User: What surface does this nanobody cover on its target, a surface-adhesin protein E-like domain-containing protein from a Betaproteobacteria bacterium?

Target sequence: MKSLVMLLILSLQTAAWAEWVKVDETDKTVIYIDPERIQKNAQFPTAWQLSDYRSPTQRGVLSSQNLIEFDCKAKRRRTLAFVSHSENMGEGPAKFKNLKAGQWHPVPHDSVAEKIMEMACEQ

Starting nanobody: QVKLQESGGGLVQPGGSLRLSCASSVPIFSNVAMGWYRQAPGKQRELVAGISDGEPTLYADSVKGRFTISRDDAKNTVFLQMNSLTTEDTAVYYCNALVLAGSRFEQYWGQGTQVTVSS

Predicted complex (target, then binder):
């Protein structure tokens, strides 16, 4: 009658895991998207991008999450909100945040933004 | 659970004005961004206006100069003042909240309020 481990396993299975899928990486940053939070049925689809840094920034940031809106016809994007964290993978409380939508910018060819736009805009 | 309730829609003549309200069941502080979206018949939903930290953050080009978003923190209510209305403004208008809860963003939608601009 030693089943205490079974109870801990049940609580861990309710946690949200594996929601981030790697899209690209550099020597400093790994870029993820959350496919379950892509909103495709809209004039301007949205996606969540996570940037995970290999070393802290000067302000102590190890990861950032961005809600990005795409204009699929005009091939442009803007950030609707972002939050940054002093822990990797979007963990821990918000360190900095901006809930102000930014300006529209063209999506460059052969960019990470273009890869994400294609996923958010696909039919 | 966040609940959003829109009100103030109705029938108005071209050139008229309406004021939409969205009451939130949660305080609309620095961890919440509010927005108005609209969906006309046969069209996709579009973002009309957004507000955070008491300041408008965006307007769609089609409404700039005619619509004003504002909020009353004491009443947990966001407003959309719509002036110089045209038939192209006919749509269901939805309130949206983007809530930062800890390390995670959550999105909430109201049920919508109909705005009809017709002669």
């Amino acid at each position: 009658m030693k089943s205490l481990v079974m109870l801990l396993i049940l609580s861990l299975q309710t946690a949200a895991w594996a929601e981030w899928v790697k899209v690209d990486e550099t020597d400093k940053t790994v870029i993820y998207i959350d496919p379950e939070r892509i909103q495709k049925n809209a004039q301007f689809p949205t996606a969540w991008q996570l940037s995970d840094y290999r070393s802290p920034t000067q302000r102590g940031v190890l990861s950032s999450q961005n809600l990005i809106e795409f204009d699929c016809k005009a091939k442009r994007r803007r950030t609707l909100a972002f939050v940054s964290h002093s822990e990797n993978m979007g963990e821990g409380p918000a360190k900095f945040k901006n809930l102000k939508a930014g300006q529209w910018h063209p999506v460059p060819h052969d960019s990470v933004a273009e890869k994400i736009m294609e996923m958010a805009c696909e039919q | 659970q966040v609940k959003l309730q829109e009100s103030g829609g109705g029938l108005v003549q071209p050139g008229g004005s309406l004021r939409l309200s969205c009451a939130s069941s949660v305080p609309i502080f620095s961890n919440v961004a509010m927005g108005w979206y609209r969906q006309a018949p046969g069209k996709q939903r579009e973002l009309v206006a957004g507000i955070s930290d008491g300041e408008p953050t965006l307007y769609a080009d089609s409404v700039k100069g005619r619509f004003t978003i504002s909020r009353d923190d004491a009443k947990n209510t966001v407003f959309l003042q719509m002036n110089s209305l045209t038939t192209e403004d006919t749509a269901v208008y939805y309130c949206n909240a983007l809530v930062l809860a800890g390390s995670r963003f959550e999105q909430y939608w109201g049920q919508g309020t109909q705005v009809t601009v017709s002669s």

Model: It lies across several strands and their neighbouring loops. There the target offers hydrophobic Trp48, Val83 and Leu99, with polar Gln39, Gln65 and Lys97 nearby. Numbering is sequential along each chain, not an antibody scheme. All structures here are computed, and every outcome comes from comparing predicted interfaces, with nothing measured.

User: What does the first trial, Q107E in CDR3, do?

Model: It is predicted to be beneficial, and is kept. The binder's Gln107 hydrogen-bonds to the target's Gln39, whereas the similarly sized but negative glutamate only grazes it. That bond appears dispensable, though the contacts do not explain the gain.

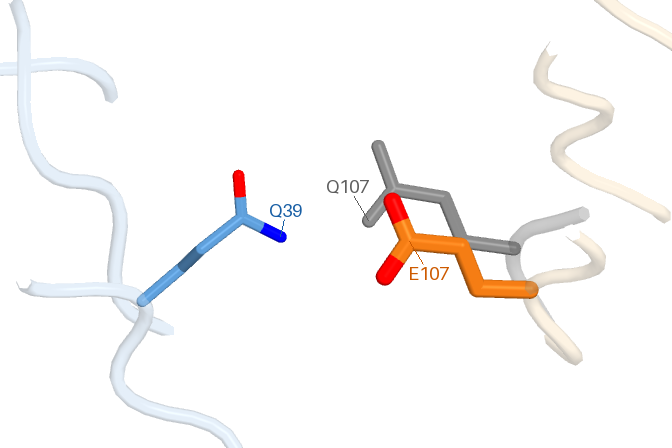
Q107E beside the target's Gln39, with the old side chain gray, the new one orange and target residues blue. Only one of the repeated predictions is pictured each time, with dashes for its possible hydrogen bonds; only those that persist from model to model count as bonds in the text.

User: What about T57S+L100F, in CDR2 and CDR3?

Model: The pair ranks far lower and is dropped. In the best design so far, Thr57 rests on the target's Lys100, and Leu100 on its Val83 and Lys97. The variant cannot be placed with confidence, so it is unclear whether the lost methyl group or the larger ring is responsible.

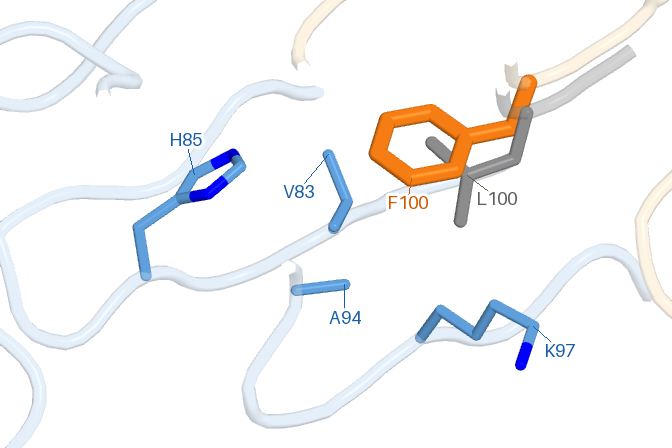
L100F with the target's Val83, His85, Ala94 and Lys97.

User: And N31W+L58Y, in CDR1 and CDR2?

Model: Predicted binding is greatly reduced, so neither edit stays. The binder's Asn31 hydrogen-bonds to the target's Lys97, and Leu58 lies against the target's Arg78 and Ala101. Either aromatic replacement might be too bulky, but there is no reliable pose to inspect.

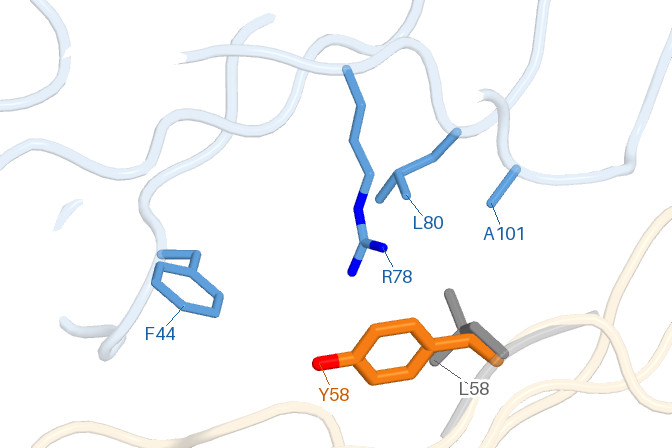
L58Y, laid onto the earlier design's pose, with the target's Arg78, Leu80 and Ala101.

User: How does S52Y+S103N, in CDR2 and CDR3, fare?

Model: It ranks higher and becomes the best design so far. Tyr52 keeps serine's contact with the target's Leu99 and also reaches Lys100. Asn103 retains a backbone hydrogen bond to the target's Gln65, while its longer amide side chain adds one to the backbone of Gly90. Either edit could account for the gain.

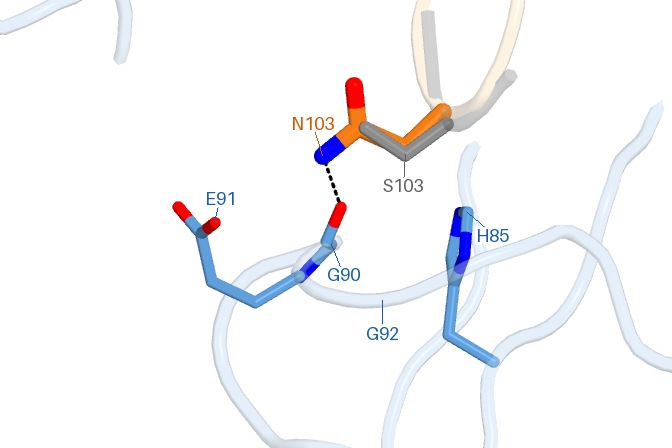
S103N with the target's His85, Gly90, Glu91 and Gly92.

User: What happens with L58R in CDR2?

Model: This edit is predicted to be helpful and is carried forward. Leu58 by now only brushes the target's Arg78, Leu80 and Ala101. Arginine packs against all three and forms a salt bridge with the target's Glu69, which plausibly outweighs repulsion from nearby Arg78. The binder's Ser30 also gains a hydrogen bond to Lys97.

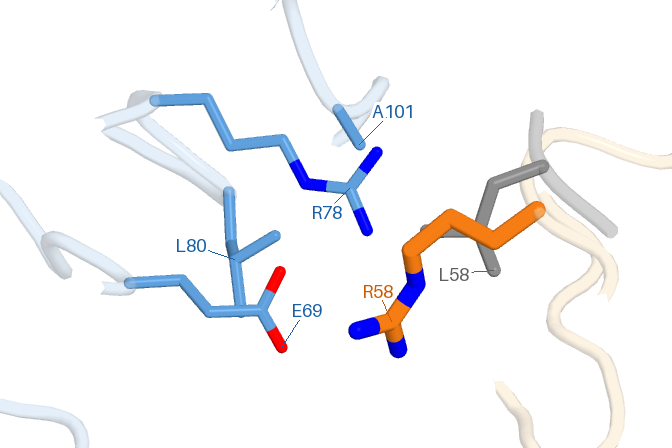
L58R with the target's Glu69, Arg78, Leu80 and Ala101.

User: What about G102K+F105D, both in CDR3?

Model: The result is a much poorer predicted binder, with no dependable pose, and is set aside. Gly102 hardly meets the target's Ala94, but Phe105 sits against its Trp48, Ala81, Phe82, Val83 and Leu99. Putting a charge on that hydrophobic patch is the likelier problem, although the lysine may contribute.

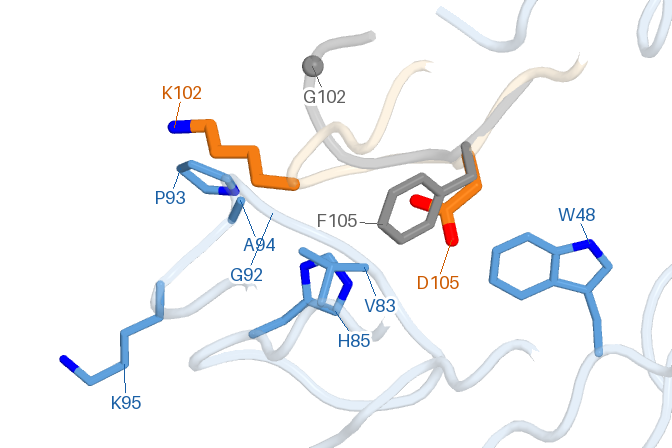
G102K+F105D, laid onto the earlier design's pose, with the target's Trp48, Val83, His85 and Ala94.

User: And V32W+A33V+Y52R+R58G, across CDR1 and CDR2?

Model: Together they are predicted to be strongly deleterious, and none is kept. Beforehand, the binder's Ala33 and Tyr52 lie on the target's Leu99, with Val32 at its edge. The edits add bulk and charge there, and Gly58 cannot bridge to Glu69. The modelled placement is too uncertain to separate these effects.

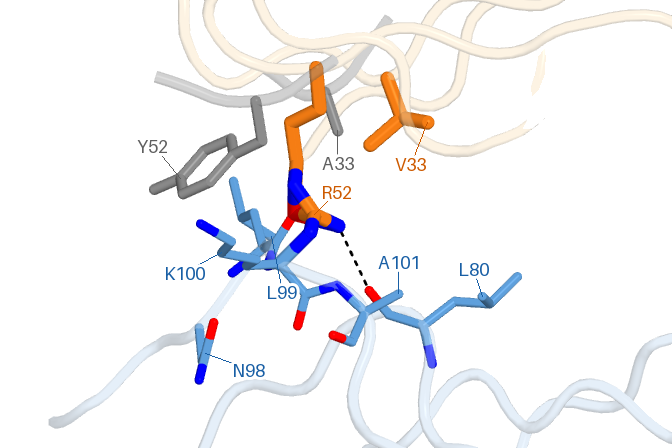
A33V+Y52R with the target's Leu80, Leu99, Lys100 and Ala101.

User: What does S30L+R104P, in CDR1 and CDR3, do?

Model: It ranks much lower and is discarded. Ser30 hydrogen-bonds to the target's Lys97, and Arg104, though near the target's positive Arg37, forms a salt bridge with Glu19. Neither new side chain can make those bonds, and proline also restricts the backbone. Without a trustworthy pose, these remain possible causes.

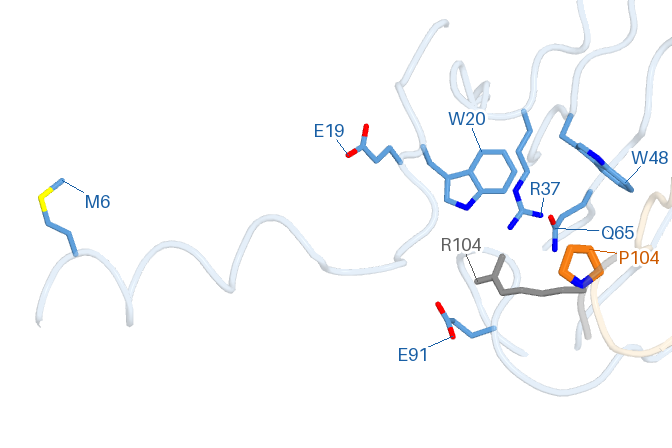
R104P with the target's Glu19, Arg37, Trp48 and Gln65.

User: How about F29D+A33G+Y52S+G102T, spanning all three CDRs?

Model: Predicted binding is improved, making this the best design so far. Position 29 has no steady target contact before or after, and Gly33 touches the target's Leu99 less than alanine does. Position 52, serine again, gives up Lys100 but hydrogen-bonds to the backbone of Leu99. Thr102 turns a glancing contact with the target's Ala94 into a bond between backbones.

Elsewhere, the binder's Asn31 gains a hydrogen bond to Lys97, Asn103 a backbone bond to His85, and Leu98 a contact with Leu99, while Phe105 leaves Ala81 and Phe82. The interface seems to resettle, and no single edit can take the credit.

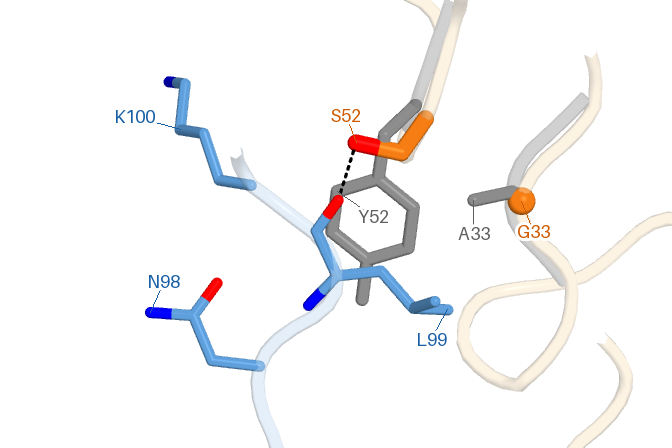
A33G+Y52S with the target's Asn98, Leu99 and Lys100.

User: What does R104Y in CDR3 do?

Model: It is predicted to be very harmful, so arginine stays. Arg104 now shows only its proximity to the target's like-charged Arg37. Tyrosine removes that charge but scarcely reaches the target's Gln65, and the binder's Arg58 loses its packing on Arg78. These contacts do not explain so large a drop.

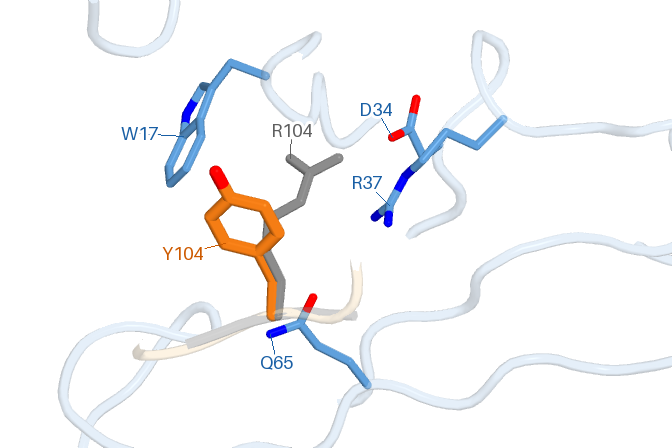
R104Y with the target's Trp17, Asp34, Arg37 and Gln65.

User: And G33M+L100M+T102S+N103V, in CDR1 and CDR3?

Model: The set ranks far lower and is not kept. Met33 adds packing on the target's Leu80 and Leu99, and Met100 preserves leucine's contacts with Val83 and Lys97. However, Ser102 loses the bond to Ala94, and Val103 loses those to Gln65, His85 and Gly90. The binder's Phe105 regains Ala81 and Phe82 but loses a backbone bond to Arg37. The extra packing apparently cannot offset the missing hydrogen bonds.

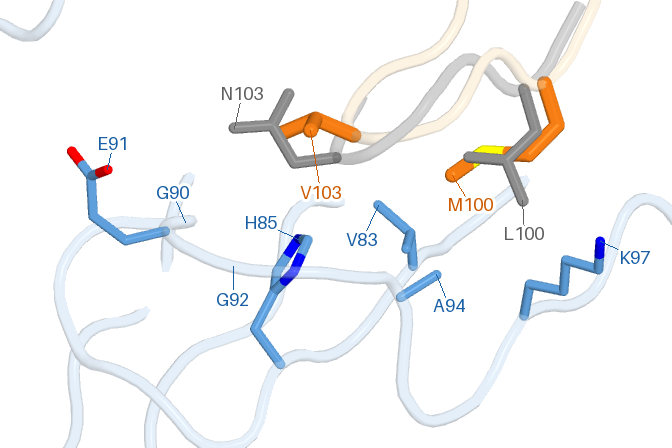
L100M+N103V with the target's Val83, His85, Gly90 and Lys97.

User: What about N31Y in CDR1?

Model: Predicted binding is sharply reduced, and asparagine remains. Asn31 both hydrogen-bonds to and rests against the target's Lys97, whereas the tyrosine variant has no convincing placement. Along with the earlier tryptophan variant, this suggests that a compact polar side chain fits here better than a ring.

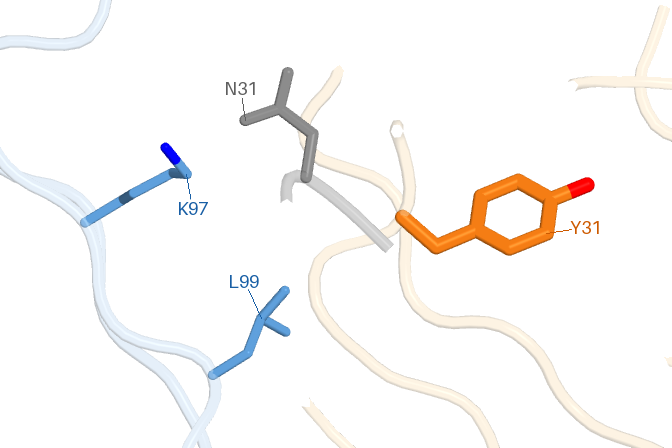
N31Y, laid onto the earlier design's pose, with the target's Lys97 and Leu99.

User: How does R58W+T102S, in CDR2 and CDR3, compare?

Model: It is a far poorer predicted binder and is dropped. Trp58 still lies on the target's Arg78 but lacks arginine's salt bridge to Glu69 and its contacts with Leu80 and Ala101. The binder's Ser52 also loses its bond to Leu99. Ser102 keeps the backbone bond to Ala94, so tryptophan is the likelier cause.

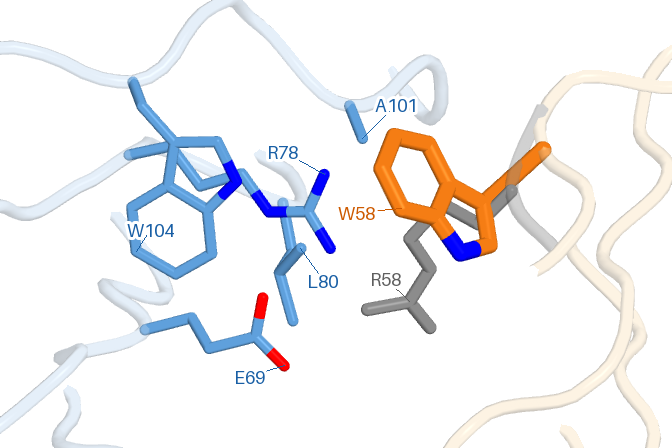
R58W with the target's Glu69, Arg78, Leu80 and Ala101.

User: And S52A+T102G, in CDR2 and CDR3?

Model: The pair is predicted to be roughly neutral, so the best design so far stands. Ala52 and Gly102 give up the hydrogen bonds to the target's Leu99 and Ala94, keeping only faint contact. The binder's Glu55 gains packing on Lys100, while Arg58 loses it on Arg78. Neither hydrogen bond seems essential.

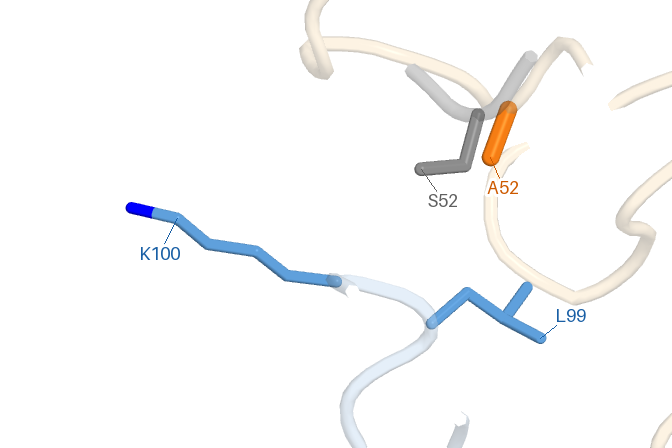
S52A with the target's Leu99 and Lys100.

User: What does S52F+N103S, in CDR2 and CDR3, do?

Model: It is predicted to be highly deleterious and is left out. Phe52 packs on the target's Leu80 and Leu99 but loses serine's hydrogen bond. Ser103 keeps the backbone bonds to Gln65 and His85, but not the bond to Gly90. The binder's framework residues Gln44 and Arg45 also lose the target's Ala42 and Gln43, and Arg58 its packing on Arg78, suggesting a shifted pose. Tyr52 and Ser103 each appear in earlier leading designs, so neither an aromatic ring nor the serine is clearly to blame.

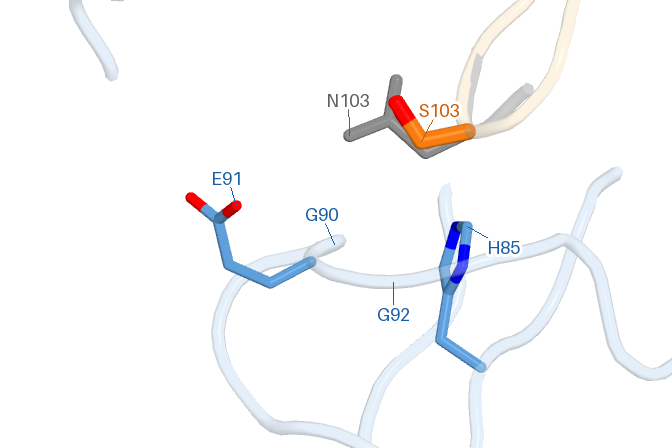
N103S with the target's His85, Gly90, Glu91 and Gly92.

User: Which design is best overall?

Model: It is the one carrying F29D+A33G+L58R+G102T+S103N+Q107E, with its original Ser52 restored. It ranks far higher than the start, and its predicted interface is confident.

Final sequence: QVKLQESGGGLVQPGGSLRLSCASSVPIDSNVGMGWYRQAPGKQRELVAGISDGEPTRYADSVKGRFTISRDDAKNTVFLQMNSLTTEDTAVYYCNALVLATNRFEEYWGQGTQVTVSS

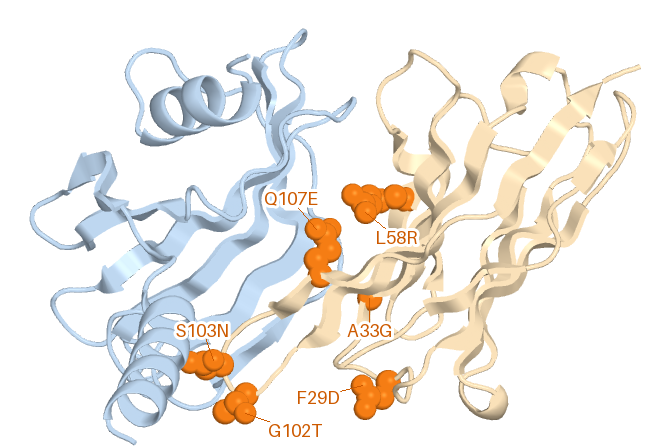
The whole final complex, with the target pale blue, the binder pale orange and side chains that differ from the start as orange spheres.

User: What does this target want from a binder?

Model: The predictions favor hydrophobic side chains at the binder's positions 98, 100 and 105, covering the target's Trp48, Val83 and Leu99. Around them, they favor Arg58 reaching Glu69, compact Asn31 against Lys97, and Asn103 bonding to Gln65, His85 and Gly90. The binder's framework residues 44 to 46 hold the target's loop at Ala42 and Gln43. Positions 52 and 102 accept small residues, and glutamate is preferred to glutamine at 107.

They disfavor tyrosine at 31, and also at 104, where arginine ranks much higher despite its like-charged neighbour. With less certainty, since these edits come in combinations, they argue against aromatic rings at 58, a negative charge at 105 and valine at 103.